# Mutating a minibinder against thioredoxin-like protein 4B

The binder covers a largely hydrophobic surface of thioredoxin-like protein 4B, formed by two helical segments and the neighboring strands and loops. It is a 67-residue minibinder with two helices.

Target sequence: MSYILKTLRKKNEVDSIIRDTLEKVLVLRFGRPSDSACLHLDDVLCKSAREVSKFATVALVDIDSEDVQVYVNYFDITFIPSTIFFFNAHHMKMDSGMIMPFEFFQLLKIFFVGLIR

Starting binder sequence: SRPLTPEEARAERKEDLQSARAFLKLMHDIVMANIGTGALTPQTLRQAKEFSEIVDEIQEAIDEVDA

The two are predicted to dock like this:
Amino acid sequence: MSYILKTLRKKNEVDSIIRDTLEKVLVLRFGRPSDSACLHLDDVLCKSAREVSKFATVALVDIDSEDVQVYVNYFDITFIPSTIFFFNAHHMKMDSGMIMPFEFFQLLKIFFVGLIR
Amino acid sequence: SRPLTPEEARAERKEDLQSARAFLKLMHDIVMANIGTGALTPQTLRQAKEFSEIVDEIQEAIDEVDA
């Protein structure tokens, strides 16, 4: 049974999940369910969400909702799918031209190497 | 709270390692899902390779728990 991801359509839902997801990475996918690239990424996210739940929460943001446009504008979402990362309500800033923020990637490497040892 | 037994500690470590492996595989797959967008760069490929290498190290640690 695949894990069903929450789709957020209201600003207060996004505010709440950012505020309330603590000691975990929050992965927000901005996009729309009718888009083929979004469908492909969402399939990947759904298959992994249960197994990653100790380290990450995954949610979808519907960019066609007027109520979330403040976040679309704030993060300058110019293509879909776009993935935005938070840790303890702190936005992990995306470097230009990268799929994942470089600084976030470096922190993950240090964290998981430490977990192994 | 009481300390974990050696068996409980081993099981908890294995669960943590399995979840970490799943998370890193997800990060790798997010990178790979975006290759067709023209975002393919040496840094993107390096990120994918480094995630795969860490996954291999985690798998070795899982195997050691079971040894």

All structures and effects on binding here are computed, not measured, and reflect how a structure prediction model judges the interface. Each trial mutates the parent sequence, meaning the best binder so far.

1. Q: What follows from E12Q and F23V in helix 1, with I58E in helix 2? A: The variant ranks worse, so the parent sequence stays. Neither design is placed reliably on the target, so contacts cannot explain the difference.

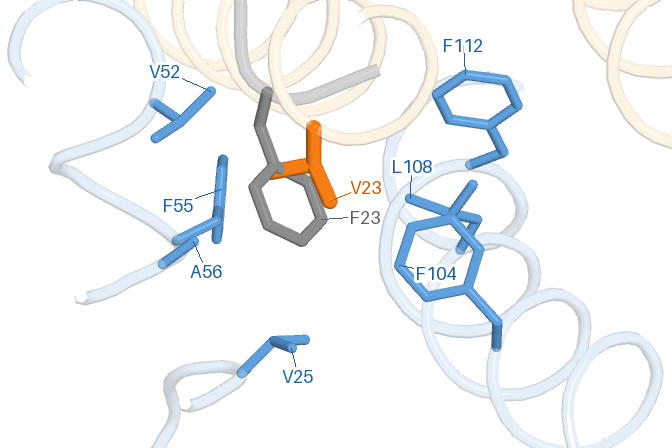
F23V near target Val52, Phe55 and Phe112, with the old side chain gray, the new one orange and target residues blue. The close-ups each come from a single predicted structure, whose polar contacts are dashed; the discussion ignores those that don't recur across predictions.

2. Q: Do A20I and V31M, both enlarging helix 1 side chains, change the ranking? A: They are predicted to be harmless, ranking about the same, and are not kept. The binding geometry remains uncertain, so this says little about either position.

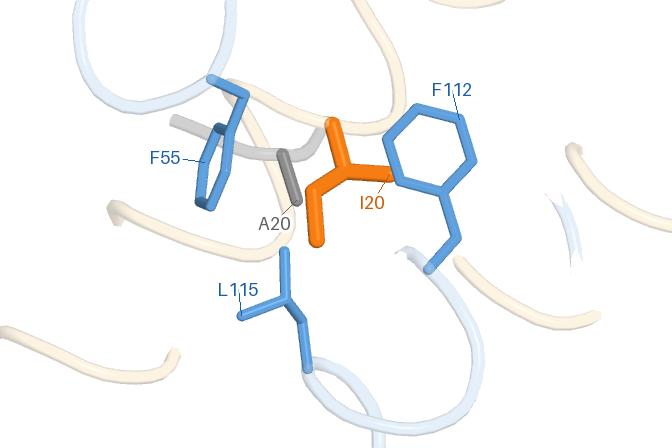
A20I beside target Phe55, Phe112 and Leu115.

3. Q: How does helix 1 fare with L24A and A33F? A: The design ranks far better and becomes the parent sequence. It now has a well-defined placement, with binder Ala24 against target Phe112 and binder Phe33 among target Ala37, His40, Leu41 and Pro81. The ring plausibly supplies a hydrophobic anchor while alanine relieves crowding, though this trial cannot separate the two.

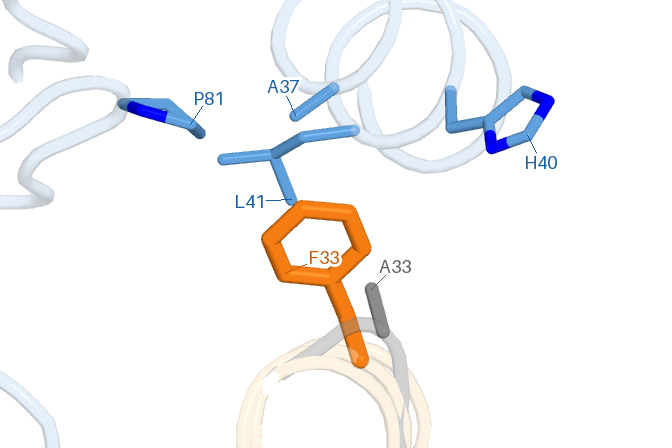
A33F among target Ala37, His40, Leu41 and Pro81.

4. Q: What about S19L in helix 1 with E57K in helix 2? A: The pair is predicted to be very harmful and is dropped. Binder Ser19 hydrogen-bonds to the backbone of target Glu51, which leucine cannot do, although it still meets target Lys54 and Phe55. Binder residue 57 loses its faint contact with target Ile116. Added bulk at binder position 19 may be part of the cost.

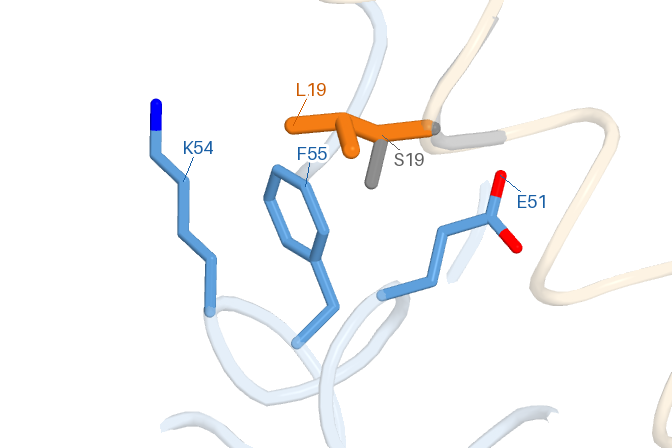
S19L near target Glu51, Lys54 and Phe55, with the old binder laid onto the new pose.

5. Q: Where do A20M, F23Y and D29H, all in helix 1, leave the design? A: It ranks worse, and the parent sequence stands. The binder shifts: its Met20 trades target Phe112 and Leu115 for Leu108, and its Tyr23 loses target Phe55, Leu108 and Phe112. Binder residue 29 stays against target Val44. Extra bulk and a polar hydroxyl may suit this oily patch poorly.

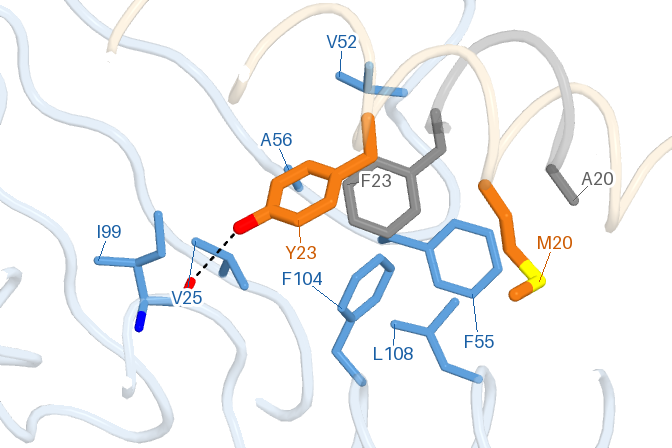
F23Y and A20M near target Val52, Phe55, Ala56 and Leu108.

6. Q: What is the effect of I30A in helix 1 and F51L in helix 2? A: The variant ranks far worse and is discarded. In the parent sequence, binder Ile30 rests on target Leu45, and binder Phe51 spans target Met100, Phe105, Leu108 and Phe112. With both shortened, the binder has no dependable placement, suggesting that it needs at least one of these hydrophobic supports.

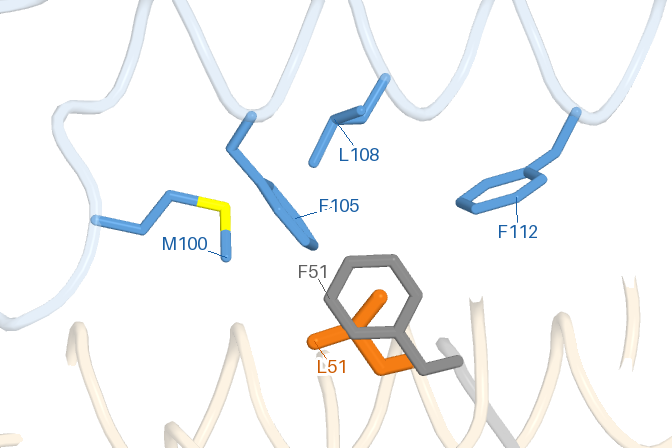
F51L among target Met100, Phe105, Leu108 and Phe112.

7. Q: Suppose helix 1 takes A20G and helix 2 takes E57L: what happens? A: The pair is predicted to be helpful, and both mutations carry forward. Binder Gly20 only grazes target Phe55, Phe112 and Leu115, where alanine sits snugly, while binder Phe23 gains target Phe111. Binder residue 57 still just brushes target Ile116. Glycine may let neighbors settle closer, but either mutation could be responsible.

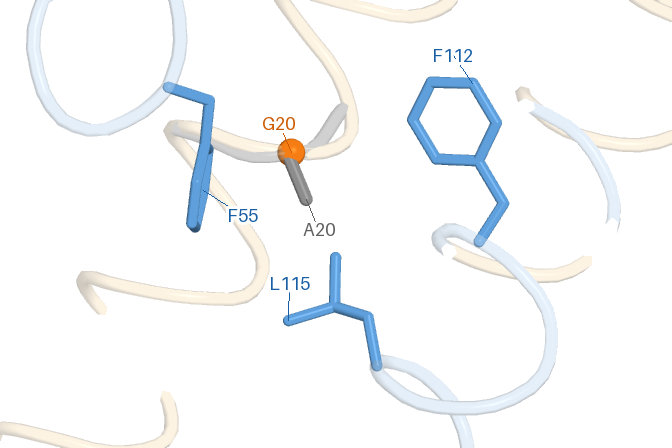
A20G facing target Phe55, Phe112 and Leu115.

8. Q: How do D16L and F23I in helix 1 compare with the parent sequence? A: They rank far worse and are left behind. Binder residue 16 exchanges a salt bridge to target Lys54 for nonpolar contact with target Phe55 and Leu115. Binder Ile23 misses target Val25, Ala56, Leu108 and Phe111, which phenylalanine reaches. Both the lost charge pair and the altered shape could matter.

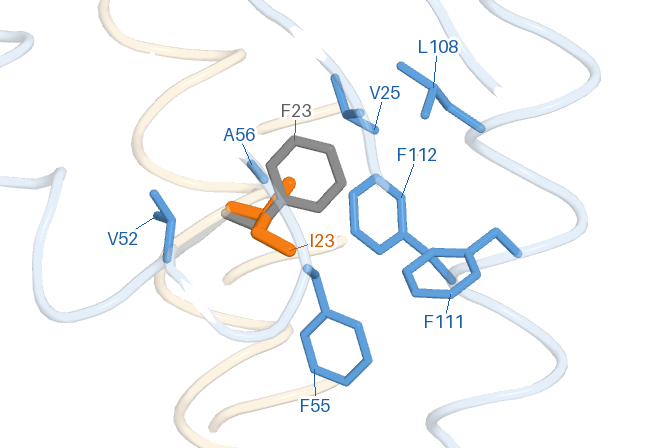
F23I among target Val52, Phe55, Leu108, Phe111 and Phe112.

9. Q: What comes of L17G in helix 1 with E50A in helix 2? A: The combination is predicted to be very harmful, so neither is kept. Binder Leu17 leans on target Leu115, while binder Glu50 lies against target Phe105 and forms a salt bridge with target Lys109. Neither replacement holds a lasting contact, and binder Arg13 loses its hydrogen bonds to the target backbone at Leu115 and Ile116. The new residues seem too short to engage.

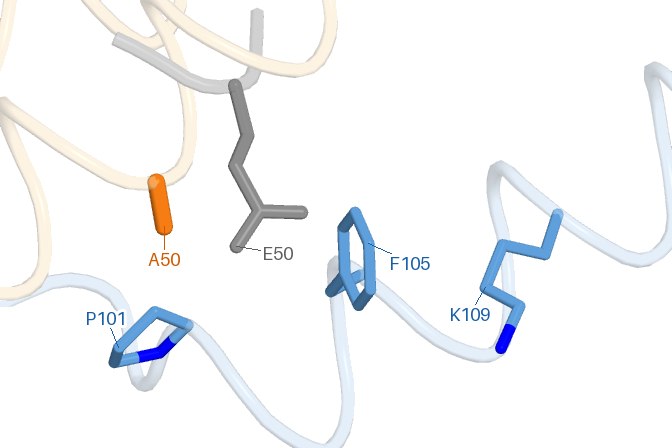
E50A near target Pro101, Phe105 and Lys109.

10. Q: How does the helix 1 set E15L, G20N and L26M rank? A: It ranks worse and is not adopted. Binder Leu15 cannot keep glutamate's salt bridge to target Lys54. Binder Asn20 presses more closely than glycine on target Phe55, Phe112 and Leu115, and binder Met26 adds target Val58. Losing a charge pair and placing an amide among hydrophobic groups may outweigh the added packing.

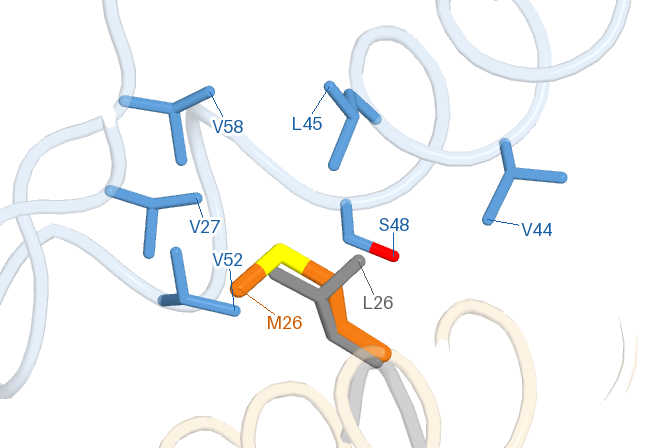
L26M beside target Leu45, Ser48, Val52 and Val58.

11. Q: What if F23I in helix 1 accompanies I54R in helix 2? A: This ranks far worse, leaving the parent sequence unchanged. Binder Ile23 retains only target Val52, Phe55 and Leu108. Binder residue 54 leaves target Phe112 for Lys109, bringing like charges together, which is probably unfavorable. Isoleucine at binder position 23 is again suspect, though not tested alone.

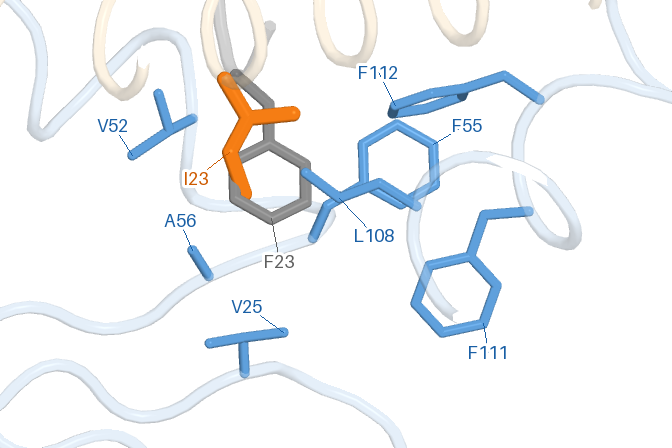
F23I near target Val52, Phe55, Leu108 and Phe112.

12. Q: What do F33Y in helix 1 and E50K and I54P in helix 2 do? A: They are predicted to be very harmful and are dropped. Binder Tyr33 keeps the ring's contacts and adds a hydrogen bond to the backbone of target Ala37. However, the charge reversal at binder position 50 removes the salt bridge to target Lys109. Binder Pro54 still meets target Phe112 but may distort its own helix.

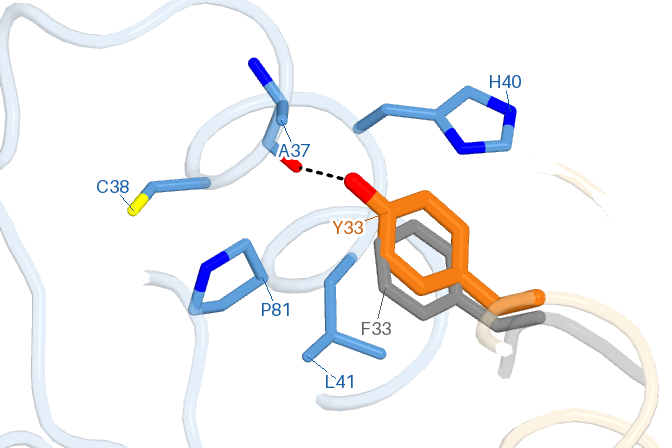
F33Y among target Ala37, His40, Leu41 and Pro81.

13. Q: Does trimming side chains with S19A in helix 1 and I54V in helix 2 matter? A: The pair is predicted to be harmless, ranking about level, and the parent sequence stays. Binder Ala19 keeps target Phe55 but gives up serine's hydrogen bond to target Glu51, which therefore appears dispensable. Binder Val54 preserves the contact with target Phe112.

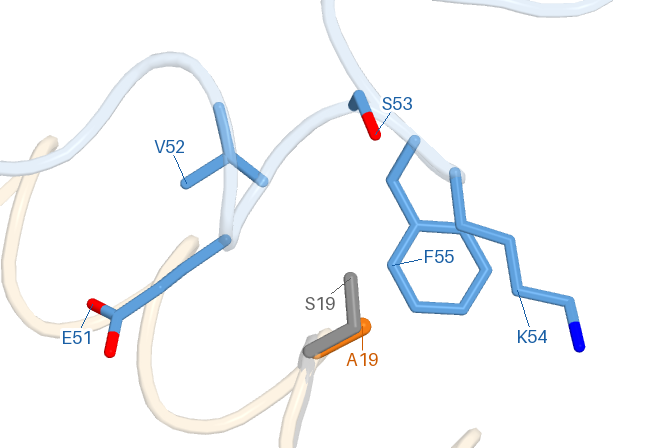
S19A beside target Glu51, Lys54 and Phe55.

14. Q: What results from placing valines in helix 1 through A22V and I30V? A: The design ranks worse and is set aside. Binder residue 22 extends from target Glu51 to Ser48 and Val52. Binder Ile30 fits against target Leu45 and Phe85, whereas valine only skims target Leu41, Leu45 and Thr83. It may be too short to fill that space.

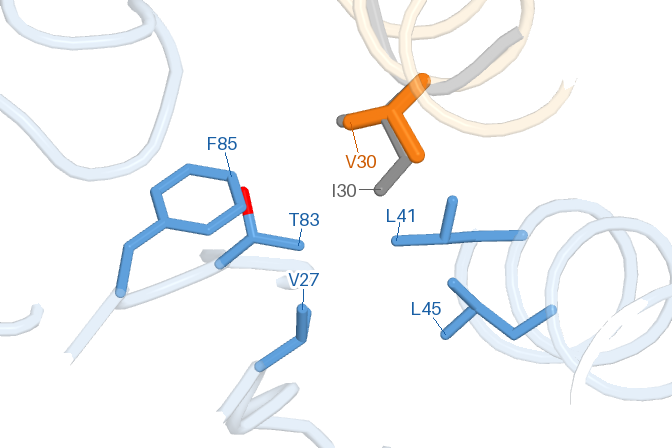
I30V near target Leu41, Leu45, Thr83 and Phe85.

15. Q: How do S19A, A22S and F23L behave together in helix 1? A: They rank better, and all join the parent sequence. Binder Ala19 loses the hydrogen bond to target Glu51's backbone, while binder Ser22 forms a new one with that residue. Binder Leu23 keeps only target Val52 and Phe112, but binder Met27 gains target Phe104 and binder Arg13 bonds to the backbone of target Arg117. Leucine and isoleucine both shed contacts here, so their different outcomes may reflect side-chain branching or the accompanying mutations.

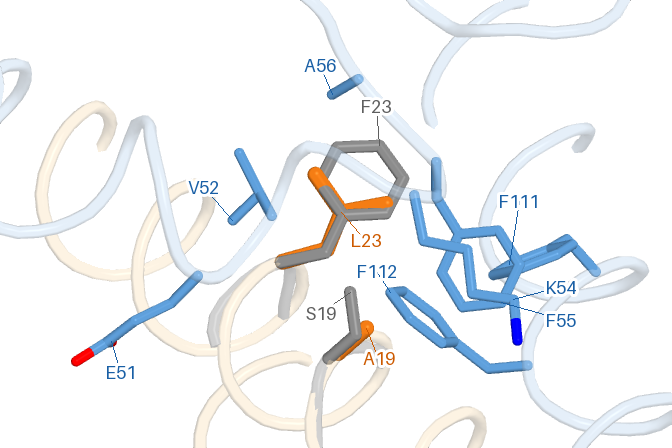
F23L and S19A near target Glu51, Val52, Phe55 and Phe112.

16. Q: What happens with A24L in helix 1 and Q43L in helix 2? A: The pair is predicted to be very harmful and is not kept. Binder Leu24 still meets target Phe112, while binder residue 43 leaves target Ile99 and merely grazes Met100. Binder Ser22 and Asn34 lose their hydrogen bonds to the target. Read with trial 3, this suggests that leucine crowds binder position 24, although neither trial isolates it.

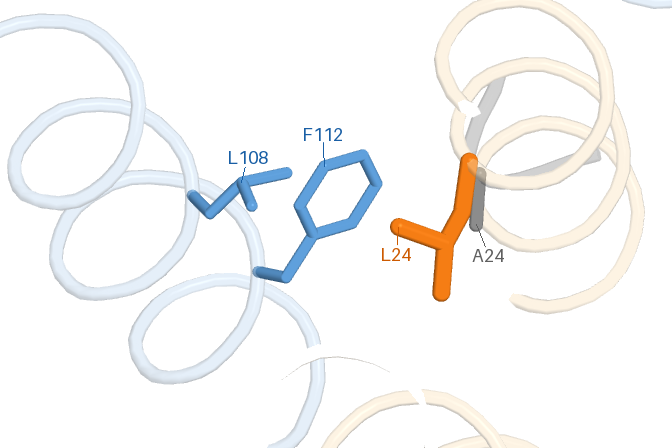
A24L facing target Leu108 and Phe112.

17. Q: Where do N34H in helix 1 and Q47L in helix 2 rank? A: They rank about level with the parent sequence, which stays. Binder residue 34 swaps a hydrogen bond to target Met98's backbone for one to target Thr83. Binder Leu47 keeps target Phe105 but loses the bond to target Met100's backbone. New contacts, including binder His34 with target Met94 and Asp95, may offset the losses.

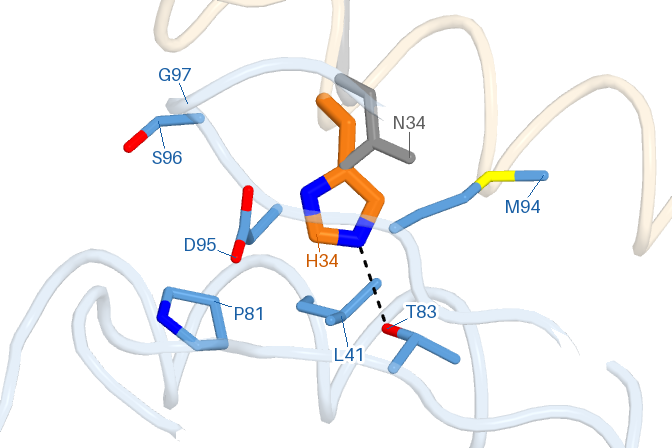
N34H near target Thr83, Met94 and Asp95.

18. Q: How does helix 2 respond to Q47M and I58L? A: The mutations are predicted to be harmless, with no clear gain, and are not adopted. Binder Met47 replaces its hydrogen bond to target Met100 with packing and keeps target Phe105. Binder Leu58 covers target Phe112 and Ile116 as isoleucine does, so similarly sized side chains appear acceptable.

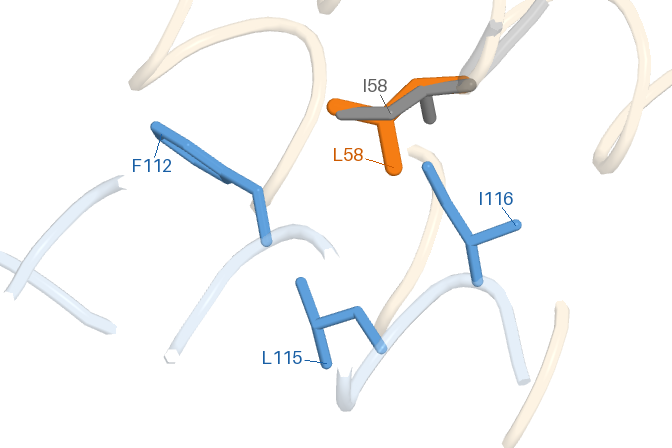
I58L beside target Phe112, Leu115 and Ile116.

The best design comes from trial 15 and carries S19A, A20G, A22S, F23L, L24A, A33F and E57L. It ranks far better than the start and has a confidently predicted interface.

Final binder sequence: SRPLTPEEARAERKEDLQAGRSLAKLMHDIVMFNIGTGALTPQTLRQAKEFSEIVDLIQEAIDEVDA

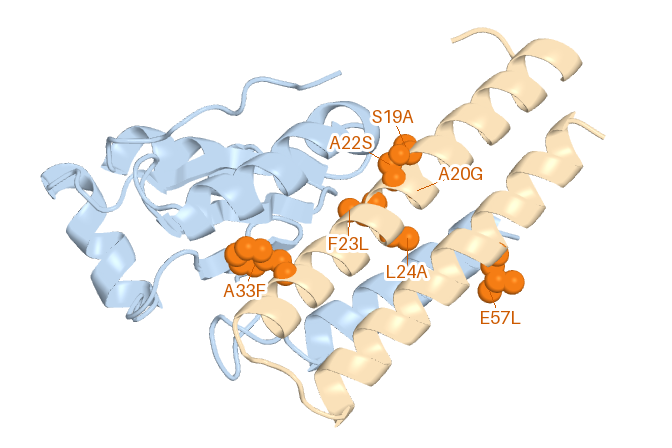
The whole final complex, with the target pale blue, the binder pale orange and side chains that differ from the start as orange spheres.

The predictions favor hydrophobic side chains on both binder helices. On helix 1, these are an aromatic ring at 33 near target His40 and Pro81, isoleucine at 30 against target Leu45 and Phe85, methionine at 27, and leucines at 17, 23 and 26. On helix 2, phenylalanine at 51 and aliphatic residues at 54 and 58 gather around target Phe112. Binder positions 19, 20, 22 and 24 seem best kept small.

The favored polar contacts pair binder Glu15 and Asp16 with target Lys54, binder Glu50 with target Lys109, binder Ser22 with target Glu51, and binder Arg13 with the target's C-terminal backbone. Binder positions 34 and 47 appear more tolerant. Although every mutation is judged in combination, the predictions argue against removing those salt bridges, shrinking binder residues 17, 30 or 51, enlarging the small positions beyond serine, placing valine, isoleucine or tyrosine at 23, or placing proline or arginine at 54.